This thread is about a small designed protein of 67 residues and its target, a glyoxalase-like domain-containing protein from Actinomycetes. The sequence used may be a single domain of that protein.

Target sequence: MATRLVQVNMKARNDSALGRFWAEALGWGMDSEGPGVTNLEPVGFTYPDPAAVCIDIIARPEAKTVKNRVHLDLATTSTAHQAELVARLRKLGATLADVGQGDVPWRVMADPEGNEFCLLAPR

The site is an exposed strand, target Arg4 to Lys11, plus the neighbouring sheet surface and loops. It is mixed in character. Target Val37, Ile58 and Tyr47 offer nonpolar or aromatic surface, Glu33, Glu41 and Asp56 are acidic, and Arg4, Lys11, Arg60, Lys64 and Arg69 are basic.

Starting binder: SDLRRRVRKAVEELEERLEGDEPKRAVMKVGGFHFLSIVSPDSSLVIHLGPEDIEKVLKKLPEVDLN

This is the structural model for those sequences.
């Protein structure tokens, strides 16, 4: 089996709330192994999956104090999908972010924990 | 899922060894697999190493046997 990314781990003050956010953003399932641990994975995932990635979100009481070194980019399937996803994620606590990008076809957002990510233009 | 839990515990042990904000990288041997972990204070990546890549990575990074 080839070398591959299997897992991204994140910290959150509220791991279950961030988990619901990312499960919605990615269309993934959500589960928990116990207090302070939220597990996200696509349908049919087996750890370590030969073709897919999973996410664990671990509770930490501290606020984020440093910029993330990892930035997620999410694909979209249409302009309507991008707009609908922006609206849904804002209802779940995301905010639009301005990082100096100007007039670009993608949308820069921050999740409820302040992590920046992008919704890419379709195509 | 037992393997996923064991990997999470191994990552937590690497996190305890962090010095400031600098990422720490190590090969973790868990459940017959070699994982390369890249650990920062707020996030980490777990990479499954294929058998042809294990030796190459160990030349540059420490191995941590955390079960």
């Amino acid at each position: 089996m080839a070398t591959r990314l299997v897992q991204v781990n994140m910290k959150a003050r509220n791991d279950s709330a961030l988990g619901r956010f990312w499960a919605e953003a990615l269309g993934w399932g959500m589960d928990s192994e116990g207090p302070g641990v939220t597990n996200l994975e696509p349908v049919g995932f087996t750890y370590p999956d030969p073709a897919a990635v999973c996410i664990d979100i671990i509770a930490r009481p501290e606020a984020k104090t440093v910029k993330n070194r990892v930035h997620l980019d999410l694909a979209t399937t249409s302009t309507a999908h991008q707009a609908e996803l922006v609206a849904r994620l804002r209802k779940l606590g995301a905010t639009l972010a301005d990082v100096g990008q100007g007039d670009v076809p993608w949308r820069v957002m921050a999740d409820p924990e302040g992590n920046e990510f992008c919704l890419l233009a379709p195509r | 899922s037992d393997l996923r839990r064991r990997v999470r515990k191994a990552v937590e042990e690497l996190e305890e060894r962090l010095e400031g904000d600098e990422p720490k990288r190590a090969v973790m041997k868990v459940g017959g697999f070699h994982f390369l972990s890249i650990v920062s204070p707020d996030s980490s990546l777990v990479i499954h190493l294929g058998p042809e890549d294990i030796e190459k990575v160990l030349k540059k990074l420490p191995e941590v046997d955390l079960n």

The binder met this site in two ways. Its third strand, roughly Ser43 to Leu49, paired backbone to backbone with the target's Arg4 to Asn9 stretch. Its first helix laid Leu3, Arg4, Val7, Arg8 and Glu15 across the sheet and its charged rim. The structures and binding effects described here all come from computation; nothing was measured in a lab. Each step below altered the best design so far, which I call the template.

## Step 1: R8A and E15R

R8A with E15R was worth a look, because it was predicted to impair binding to the target badly. Both positions are on the binder's first helix. In the template, Arg8 formed a salt bridge with target Glu33 and lay against Val37 and Ile58, while Glu15 formed salt bridges with target Lys11 and Arg60. With both changed, the model gave no trustworthy placement of the binder, so there were no new contacts to read. A likely reason is charge: Ala8 has none to offer Glu33, and Arg15 would face basic residues. The template stayed as it was.

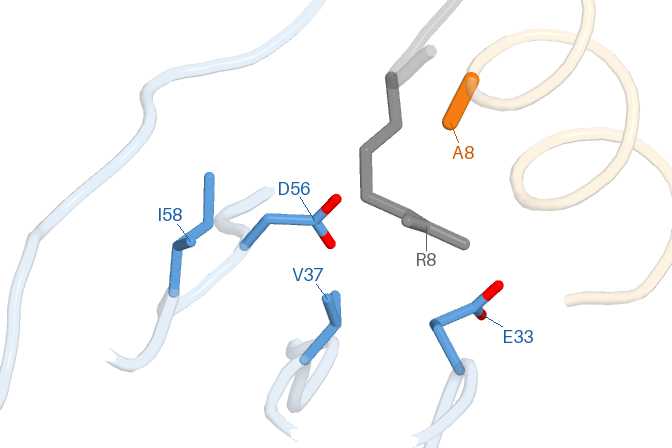
Close-up of R8A, with the old side chain in gray, the new one in orange and target residues Glu33, Val37, Asp56 and Ile58 in blue. The close-ups each come from a single predicted structure, whose polar contacts are dashed; a bond that most other predictions lack is treated as absent in the text.

## Step 2: F33M and V46I

The F33M, V46I variant was scored against the template. Its predicted binding was judged better, and both changes were carried forward. Residue 33, on the binder's second strand, touched target Pro48 as Phe and still did as Met. Residue 46, in the middle of the pairing strand, kept its backbone hydrogen bonds with target Val6 and Gln7, and as Ile its side chain reached Val6 as well as Gln7. Binder Phe35 and His48 also came to rest on Val6, though His48 gave up its side-chain contacts with target Arg4. The slightly larger nonpolar Ile46 may have helped, but the two changes were not separated.

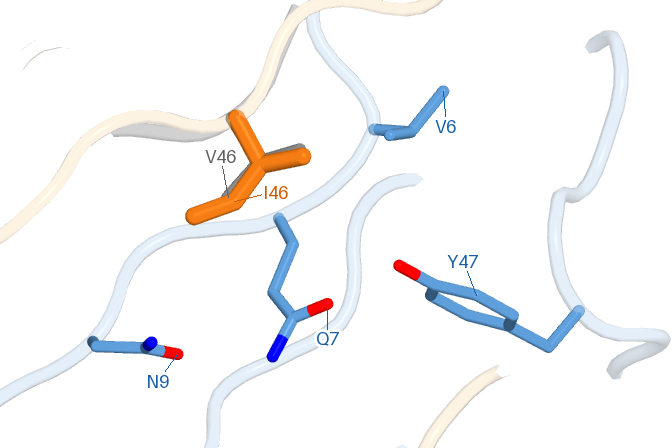
Close-up of V46I, with target residues Val6, Gln7, Asn9 and Tyr47.

## Step 3: L3F and I46F

L3F with I46F was predicted to be strongly detrimental, relative to the template, to binding the target. Leu3, near the start of the first helix, had sat on target Tyr47. Ile46 had covered Val6 and Gln7 from the pairing strand. With two Phe side chains in their place, the binder could not be positioned with any confidence. Bulk is the plausible problem, since both replacements are larger, but the prediction doesn't say which one did the harm. Neither was kept.

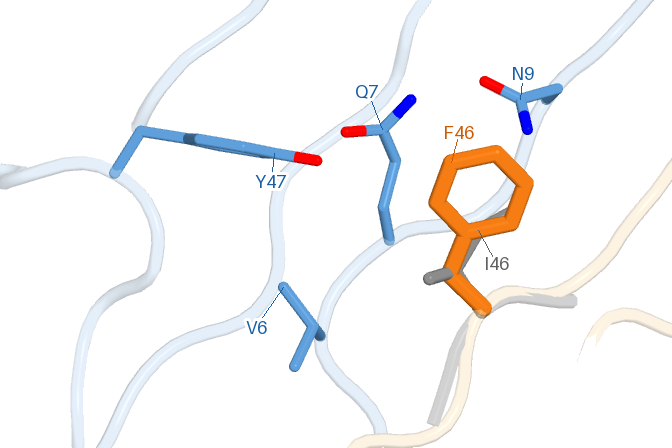
Close-up of I46F, with target residues Val6, Gln7, Asn9 and Tyr47.

## Step 4: R4K and R5K

R4K with R5K was worth a look, because it was predicted to impair binding to the target. Arg4 was the busiest residue on the binder's helix: it formed salt bridges with target Glu41 and Asp56, its side chain hydrogen-bonded to the backbone of Leu40 and Ile55, and it lay against Asn39, Tyr47 and Cys54. Lys4 kept Asp56 and Tyr47 and picked up Glu33, but lost the rest. Residue 5 had only grazed Glu33 as Arg and held nothing steadily as Lys. Lys keeps the positive charge but has fewer hydrogen-bonding groups than Arg, which may explain the loss. The template was unchanged.

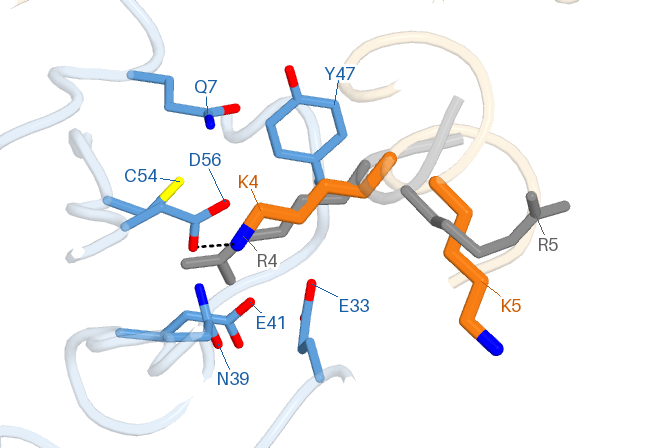
Close-up of R4K and R5K, with target residues Gln7, Glu33, Asn39, Glu41, Tyr47, Cys54 and Asp56.

## Step 5: R4I and D21S

The R4I, D21S variant was scored against the template. Its predicted binding was judged much worse, and it was dropped. Ile4 touched only target Gln7 and Tyr47, so the salt bridges and hydrogen bonds of Arg4 were gone. Residue 21, in the loop after the first helix, brushed target Arg69 both as Asp and as Ser. Binder Arg5 and Arg8 formed new salt bridges with Glu33 and Asp56, but this evidently did not compensate. A nonpolar side chain cannot pair with the acidic residues around position 4, which probably accounts for much of the drop.

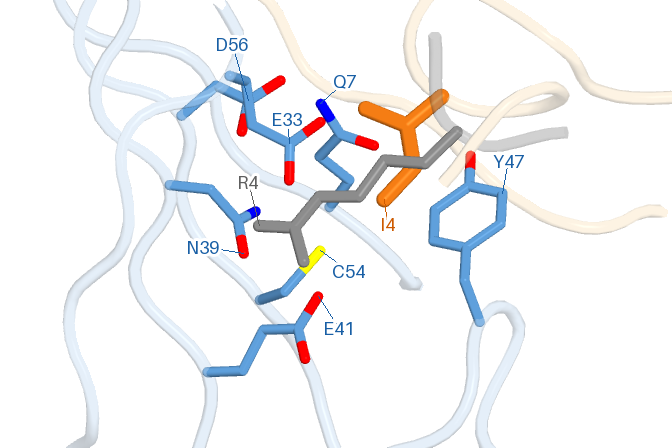
Close-up of R4I, with target residues Gln7, Glu33, Asn39, Glu41, Tyr47, Cys54 and Asp56.

## Step 6: L3I and L49R

L3I with L49R was predicted to be strongly detrimental, relative to the template, to binding the target. Ile3 still rested on target Tyr47, as Leu3 had. At the end of the pairing strand, Leu49 had only skimmed target Thr3, and Arg49 made firmer contact with it. Around them, binder Val7 left Tyr47, while Phe35 and Ile46 left Val6. Those losses are modest beside a drop this large, so the contacts don't really explain it. The template carried on without either change.

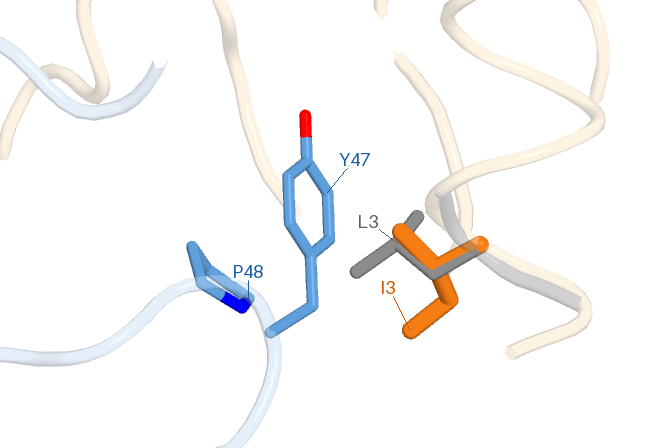
Close-up of L3I, with target residues Tyr47 and Pro48.

## Step 7: R4Y and M33Q

R4Y with M33Q was worth a look, because it was predicted to impair binding to the target badly. Tyr4 kept the contact with target Tyr47 but none of Arg4's salt bridges or hydrogen bonds. Gln33 lost the contact Met33 had made with Pro48. Binder Arg8, one helical turn along, also came away from Val37 and Ile58. An uncharged ring cannot replace Arg4's pairing with Glu41 and Asp56, though the polar Gln33 may share the blame. Both were discarded.

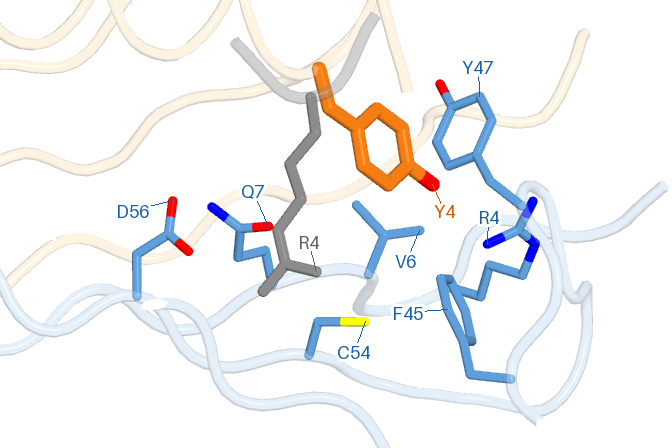
Close-up of R4Y, with target residues Arg4, Val6, Gln7, Phe45, Tyr47, Cys54 and Asp56.

## Step 8: R8W and G50M

The R8W, G50M variant was scored against the template. Its predicted binding was judged much worse. On the helix, Trp8 still covered target Val37 and Ile58 but had no salt bridge with Glu33. In the loop after the pairing strand, Met50 kept the backbone hydrogen bond to target Thr3 that Gly50 had made, and added contact with Met1, Ala2 and Thr3. So contact was gained at one position and a charge pair lost at the other. The missing charge at position 8 is the likelier culprit, but the pair was only tested together. The template stood.

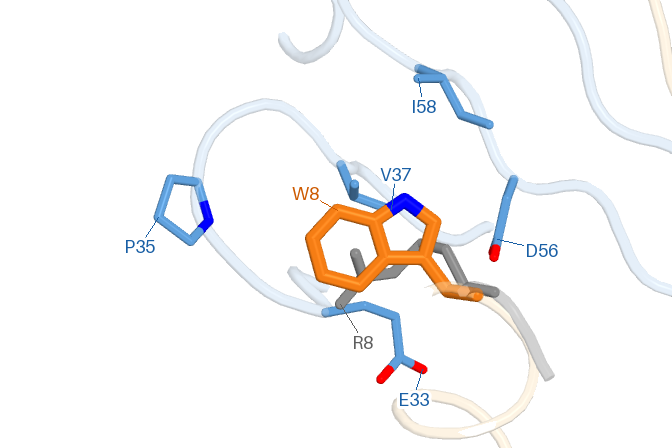
Close-up of R8W, with target residues Glu33, Pro35, Val37, Asp56 and Ile58.

## Step 9: R4Q and V7L

R4Q with V7L was predicted to be neutral, relative to the template, for binding the target. Gln4 hydrogen-bonded to target Glu41 and stayed on Tyr47, but gave up Arg4's other contacts. Leu7 lay on Tyr47 just as Val7 had. Binder Arg8 switched its salt bridge from Glu33 to Asp56. Of the Arg4 replacements so far, only Gln kept a link to Glu41, which may be why it fared better than Lys, Ile or Tyr. Leu7 could also have helped. With no gain predicted, Arg4 and Val7 stayed.

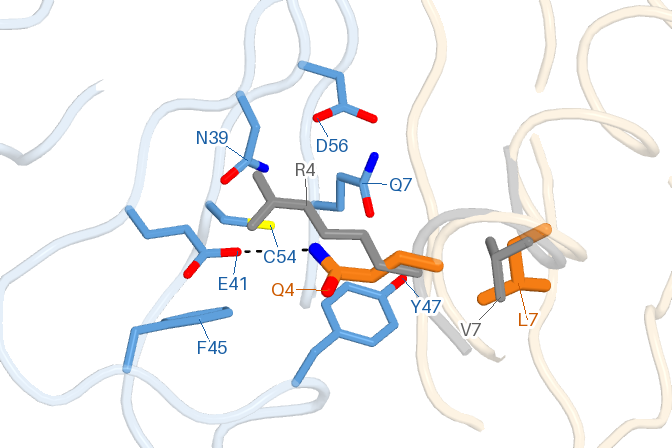
Close-up of R4Q and V7L, with target residues Gln7, Asn39, Glu41, Phe45, Tyr47, Cys54 and Asp56.

## Step 10: E15D and K24L

E15D with K24L was worth a look, because it was predicted not to move binding to the target. Asp15, toward the end of the first helix, held the same salt bridges with target Lys11 and Arg60 as Glu15. Residue 24, on the binder's first strand, had no steady target contact as Lys or as Leu. The backbone of binder Pro41 gained a hydrogen bond to Lys11. Keeping the negative charge at position 15 fits the flat result. The template was not replaced.

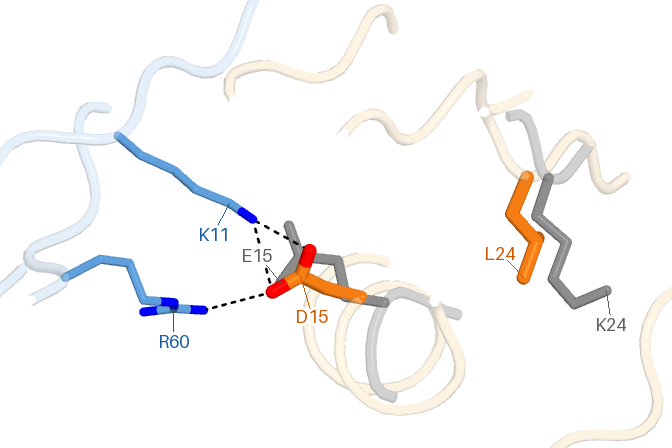
Close-up of E15D and K24L, with target residues Lys11 and Arg60.

## Step 11: R5Y and L45A

The R5Y, L45A variant was scored against the template. Its predicted binding was judged much worse, so neither change was kept. Leu45, on the pairing strand, had filled a nonpolar patch made by target Leu5, Val8 and Val70. Ala45 made only faint contact there. Tyr5 grazed Glu33 much as Arg5 had. Binder Val7 also left Tyr47, and Phe35 and Ile46 left Val6. The lost nonpolar bulk at position 45 is the most visible cause, though R5Y was not tested apart from it.

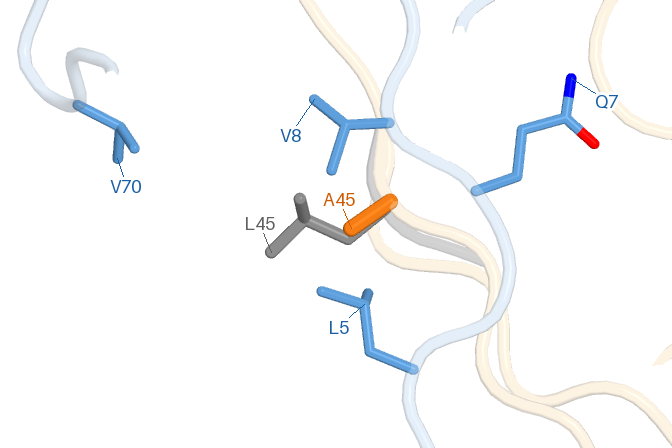
Close-up of L45A, with target residues Leu5, Gln7, Val8 and Val70.

## Step 12: E15I and F35M

E15I with F35M was predicted to be strongly detrimental, relative to the template, to binding the target. Glu15 had bridged target Lys11 and Arg60 from the helix, and Phe35, on the second strand, had rested on target Val6. The variant's predicted complex was too uncertain to read contacts from. Ile15 has no charge for the two basic residues, which is a reasonable suspect, but F35M can't be cleared. The template remained in place.

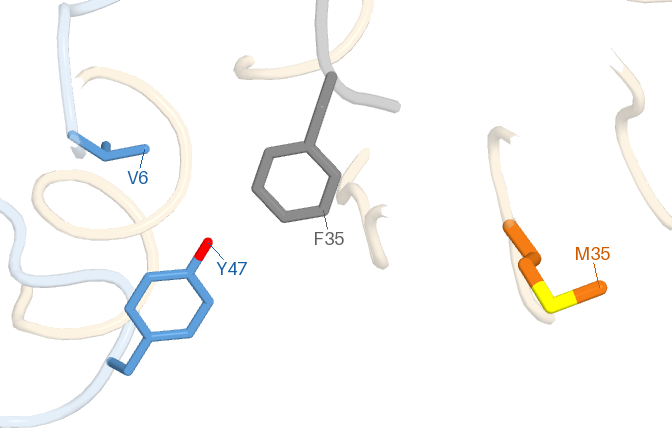
Close-up of F35M, the variant laid onto the earlier design's pose, with target residues Val6 and Tyr47.

## Step 13: D42W and H48E

D42W with H48E was worth a look, because it was predicted to improve binding to the target. Asp42, in the loop just before the pairing strand, had made only loose contact around target Lys11 and Asn68. Trp42 spread over Lys11, Arg60, Glu62, Ala63, Lys64 and Asn68, and its backbone paired with Lys11. At the strand's other end, Glu48 kept the backbone pairing with target Arg4 and added a salt bridge to it, while losing His48's contact with Val6. A large aromatic surface at 42 and an opposite charge at 48 both make sense here, but their shares are unknown. Both entered the template.

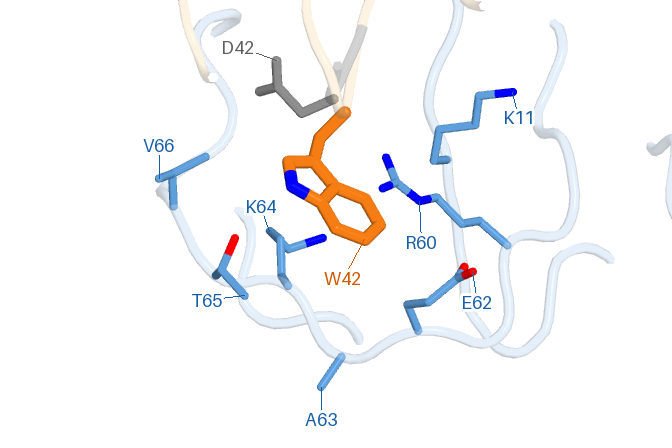
Close-up of D42W, with target residues Lys11, Arg60, Glu62, Ala63, Lys64, Thr65 and Val66.

## Step 14: R8E and V11D

The R8E, V11D variant was scored against the template. Its predicted binding was judged worse. Glu8 lost the salt bridge with target Glu33 and the contact with Val37, kept Ile58, and sat near Asp56, which carries the same charge. Asp11, a turn further along the helix, gained a hydrogen bond to target Asn9, where Val11 had made only slight contact. Farther off, binder Trp42 lost its contact with Arg60. Repulsion between acidic groups at position 8 is the simplest explanation. Arg8 and Val11 were retained.

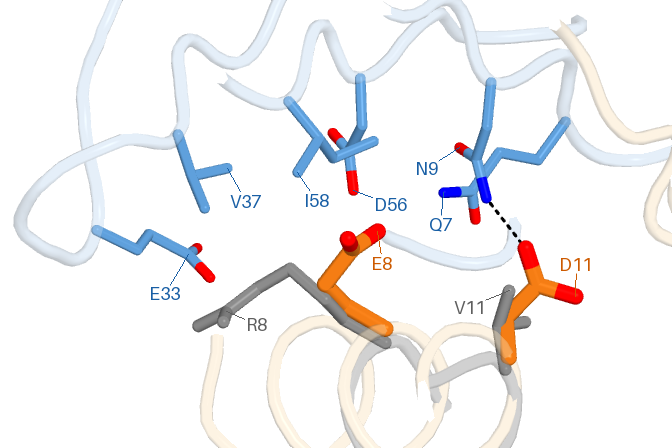
Close-up of R8E and V11D, with target residues Gln7, Asn9, Glu33, Val37, Asp56 and Ile58.

## Step 15: I47E and E48W

I47E with E48W was predicted to be strongly detrimental, relative to the template, to binding the target. These neighbours lie near the end of the pairing strand. Ile47 had covered target Leu5, and Glu48 had touched Met1 and formed a salt bridge with Arg4. After the changes, no dependable arrangement of the complex emerged. The pair put a charge where a nonpolar side chain had met Leu5 and removed the charge facing Arg4, so a polarity mismatch is likely. The template kept Ile47 and Glu48.

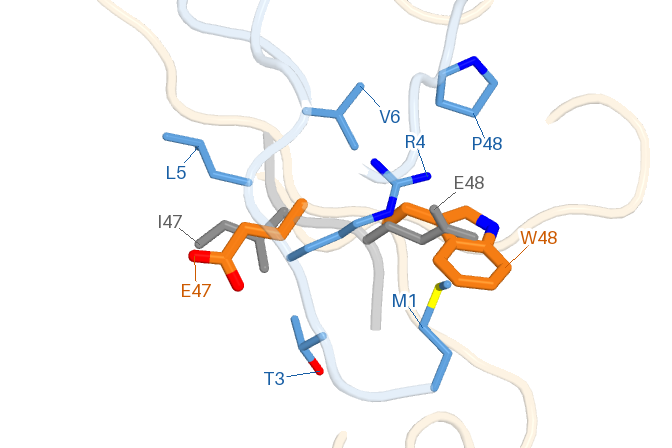
Close-up of E48W and I47E, with target residues Met1, Thr3, Arg4, Leu5, Val6 and Pro48.

## Step 16: S40F and S44A

S40F with S44A was worth a look, because it was predicted to improve binding to the target. Residue 40, at the end of the second strand, had touched target Arg69 as Ser; as Phe it covered Val70 too. On the pairing strand, Ala44 kept the backbone pairing with target Asn9 but lost the side-chain hydrogen bond Ser44 had made to it. Nearby, binder Phe35 reached Pro48, Pro41 reached Val66 and Pro51 reached Met1, while Pro23 left Arg69. The added nonpolar surface of Phe40 probably outweighed the lost hydrogen bond. Both changes joined the template.

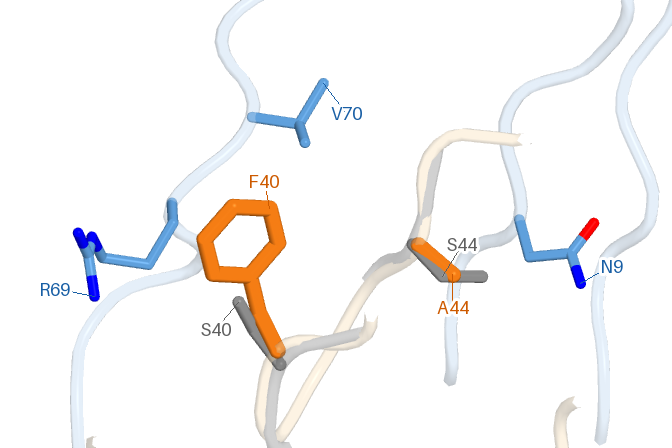
Close-up of S44A and S40F, with target residues Asn9, Arg69 and Val70.

## Step 17: R5Q and R8I

The R5Q, R8I variant was scored against the template. Its predicted binding was judged worse, and it went no further. Gln5 gained a side-chain hydrogen bond to the backbone of target Glu33, which Arg5 had barely met. Ile8 touched Glu33 and Val37 but lost Arg8's salt bridge and its contact with Ile58. Binder Arg4 suffered too, losing its hydrogen bonds to the backbone of Leu40 and Ile55 and its contact with Cys54. The uncharged Ile8 is the likely weak point, as it cannot pair with Glu33.

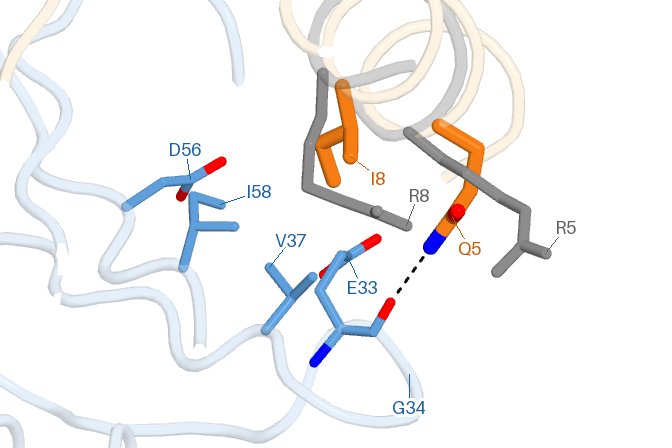
Close-up of R8I and R5Q, with target residues Glu33, Gly34, Val37, Asp56 and Ile58.

## Step 18: W42D and A44S

W42D with A44S was predicted to be detrimental, relative to the template, to binding the target. Both returned a position to its starting residue. Asp42 kept the backbone pairing with target Lys11 and formed a salt bridge with Arg60, but gave up Trp42's broad cover over Lys11, Glu62, Ala63, Lys64, Val66 and Asn68. Ser44 regained its side-chain hydrogen bond to Asn9. The loss of Trp42's large surface probably mattered more than either polar gain. Trp42 and Ala44 stayed.

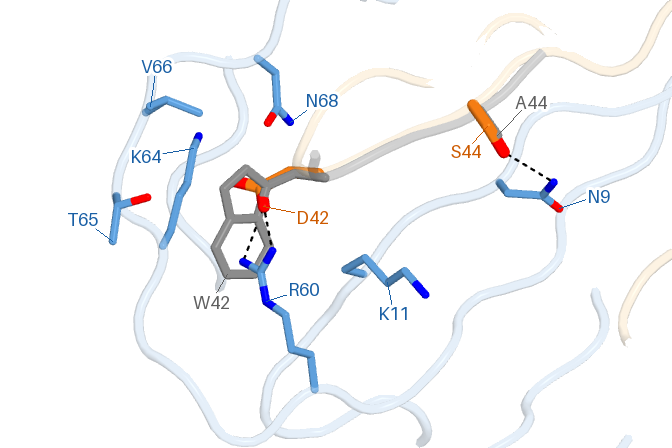
Close-up of W42D and A44S, with target residues Asn9, Lys11, Arg60, Lys64, Thr65, Val66 and Asn68.

## Where the design ended up

The best design overall was the template from step 16. It carries F33M, V46I, D42W, H48E, S40F and S44A, and its predicted binding was far better than the starting binder's.

Final binder: SDLRRRVRKAVEELEERLEGDEPKRAVMKVGGMHFLSIVFPWSALIIELGPEDIEKVLKKLPEVDLN

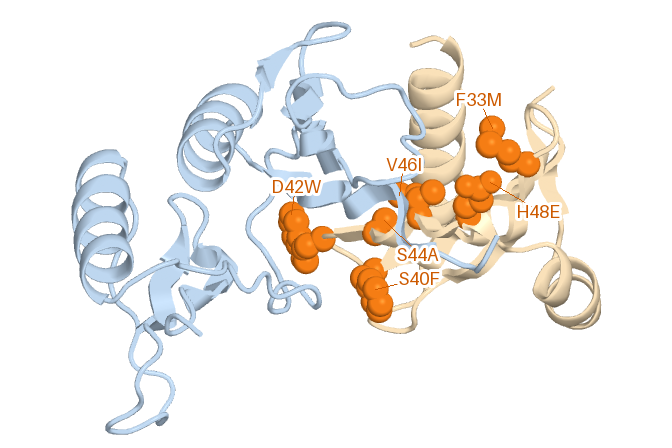
The whole final complex, with the target in pale blue, the binder in pale orange, and the side chains that differ from the start shown as orange spheres.

## What this target wants from a binder

The predictions favor a strand that pairs with target Arg4 to Asn9 and presents nonpolar side chains at 45, 46 and 47. Leu45 and Ile47 suit the surface around Leu5, Val8 and Val70; the variants with Ala45 or Glu47 fell far behind, each alongside a second change. Ile is favored at 46, while Phe there came with a collapse. At 48, an acidic residue suits target Arg4.

On the helix, the predictions favor Arg at 8, facing Glu33. Ala, Trp, Glu and Ile all did worse there, though always with a partner change. Arg4 is a strong choice beside Glu41 and Asp56; Lys, Ile and Tyr came with losses, while Gln, paired with V7L, held even. Position 15 wants a negative charge for Lys11 and Arg60, and Asp served as well as Glu. Leu3 is best left alone on present evidence, though why Ile failed there is unclear.

At the edge, broad aromatic side chains look useful: Trp42 over the Lys11 to Asn68 surface, and Phe40 by Arg69 and Val70. The Trp42 case is the firmer one, since adding it came with a gain and removing it with a loss, each time with another change alongside. What to avoid is removing or reversing charge at 8 and 15, putting nonpolar residues at 4, and trimming or charging the nonpolar face of the pairing strand.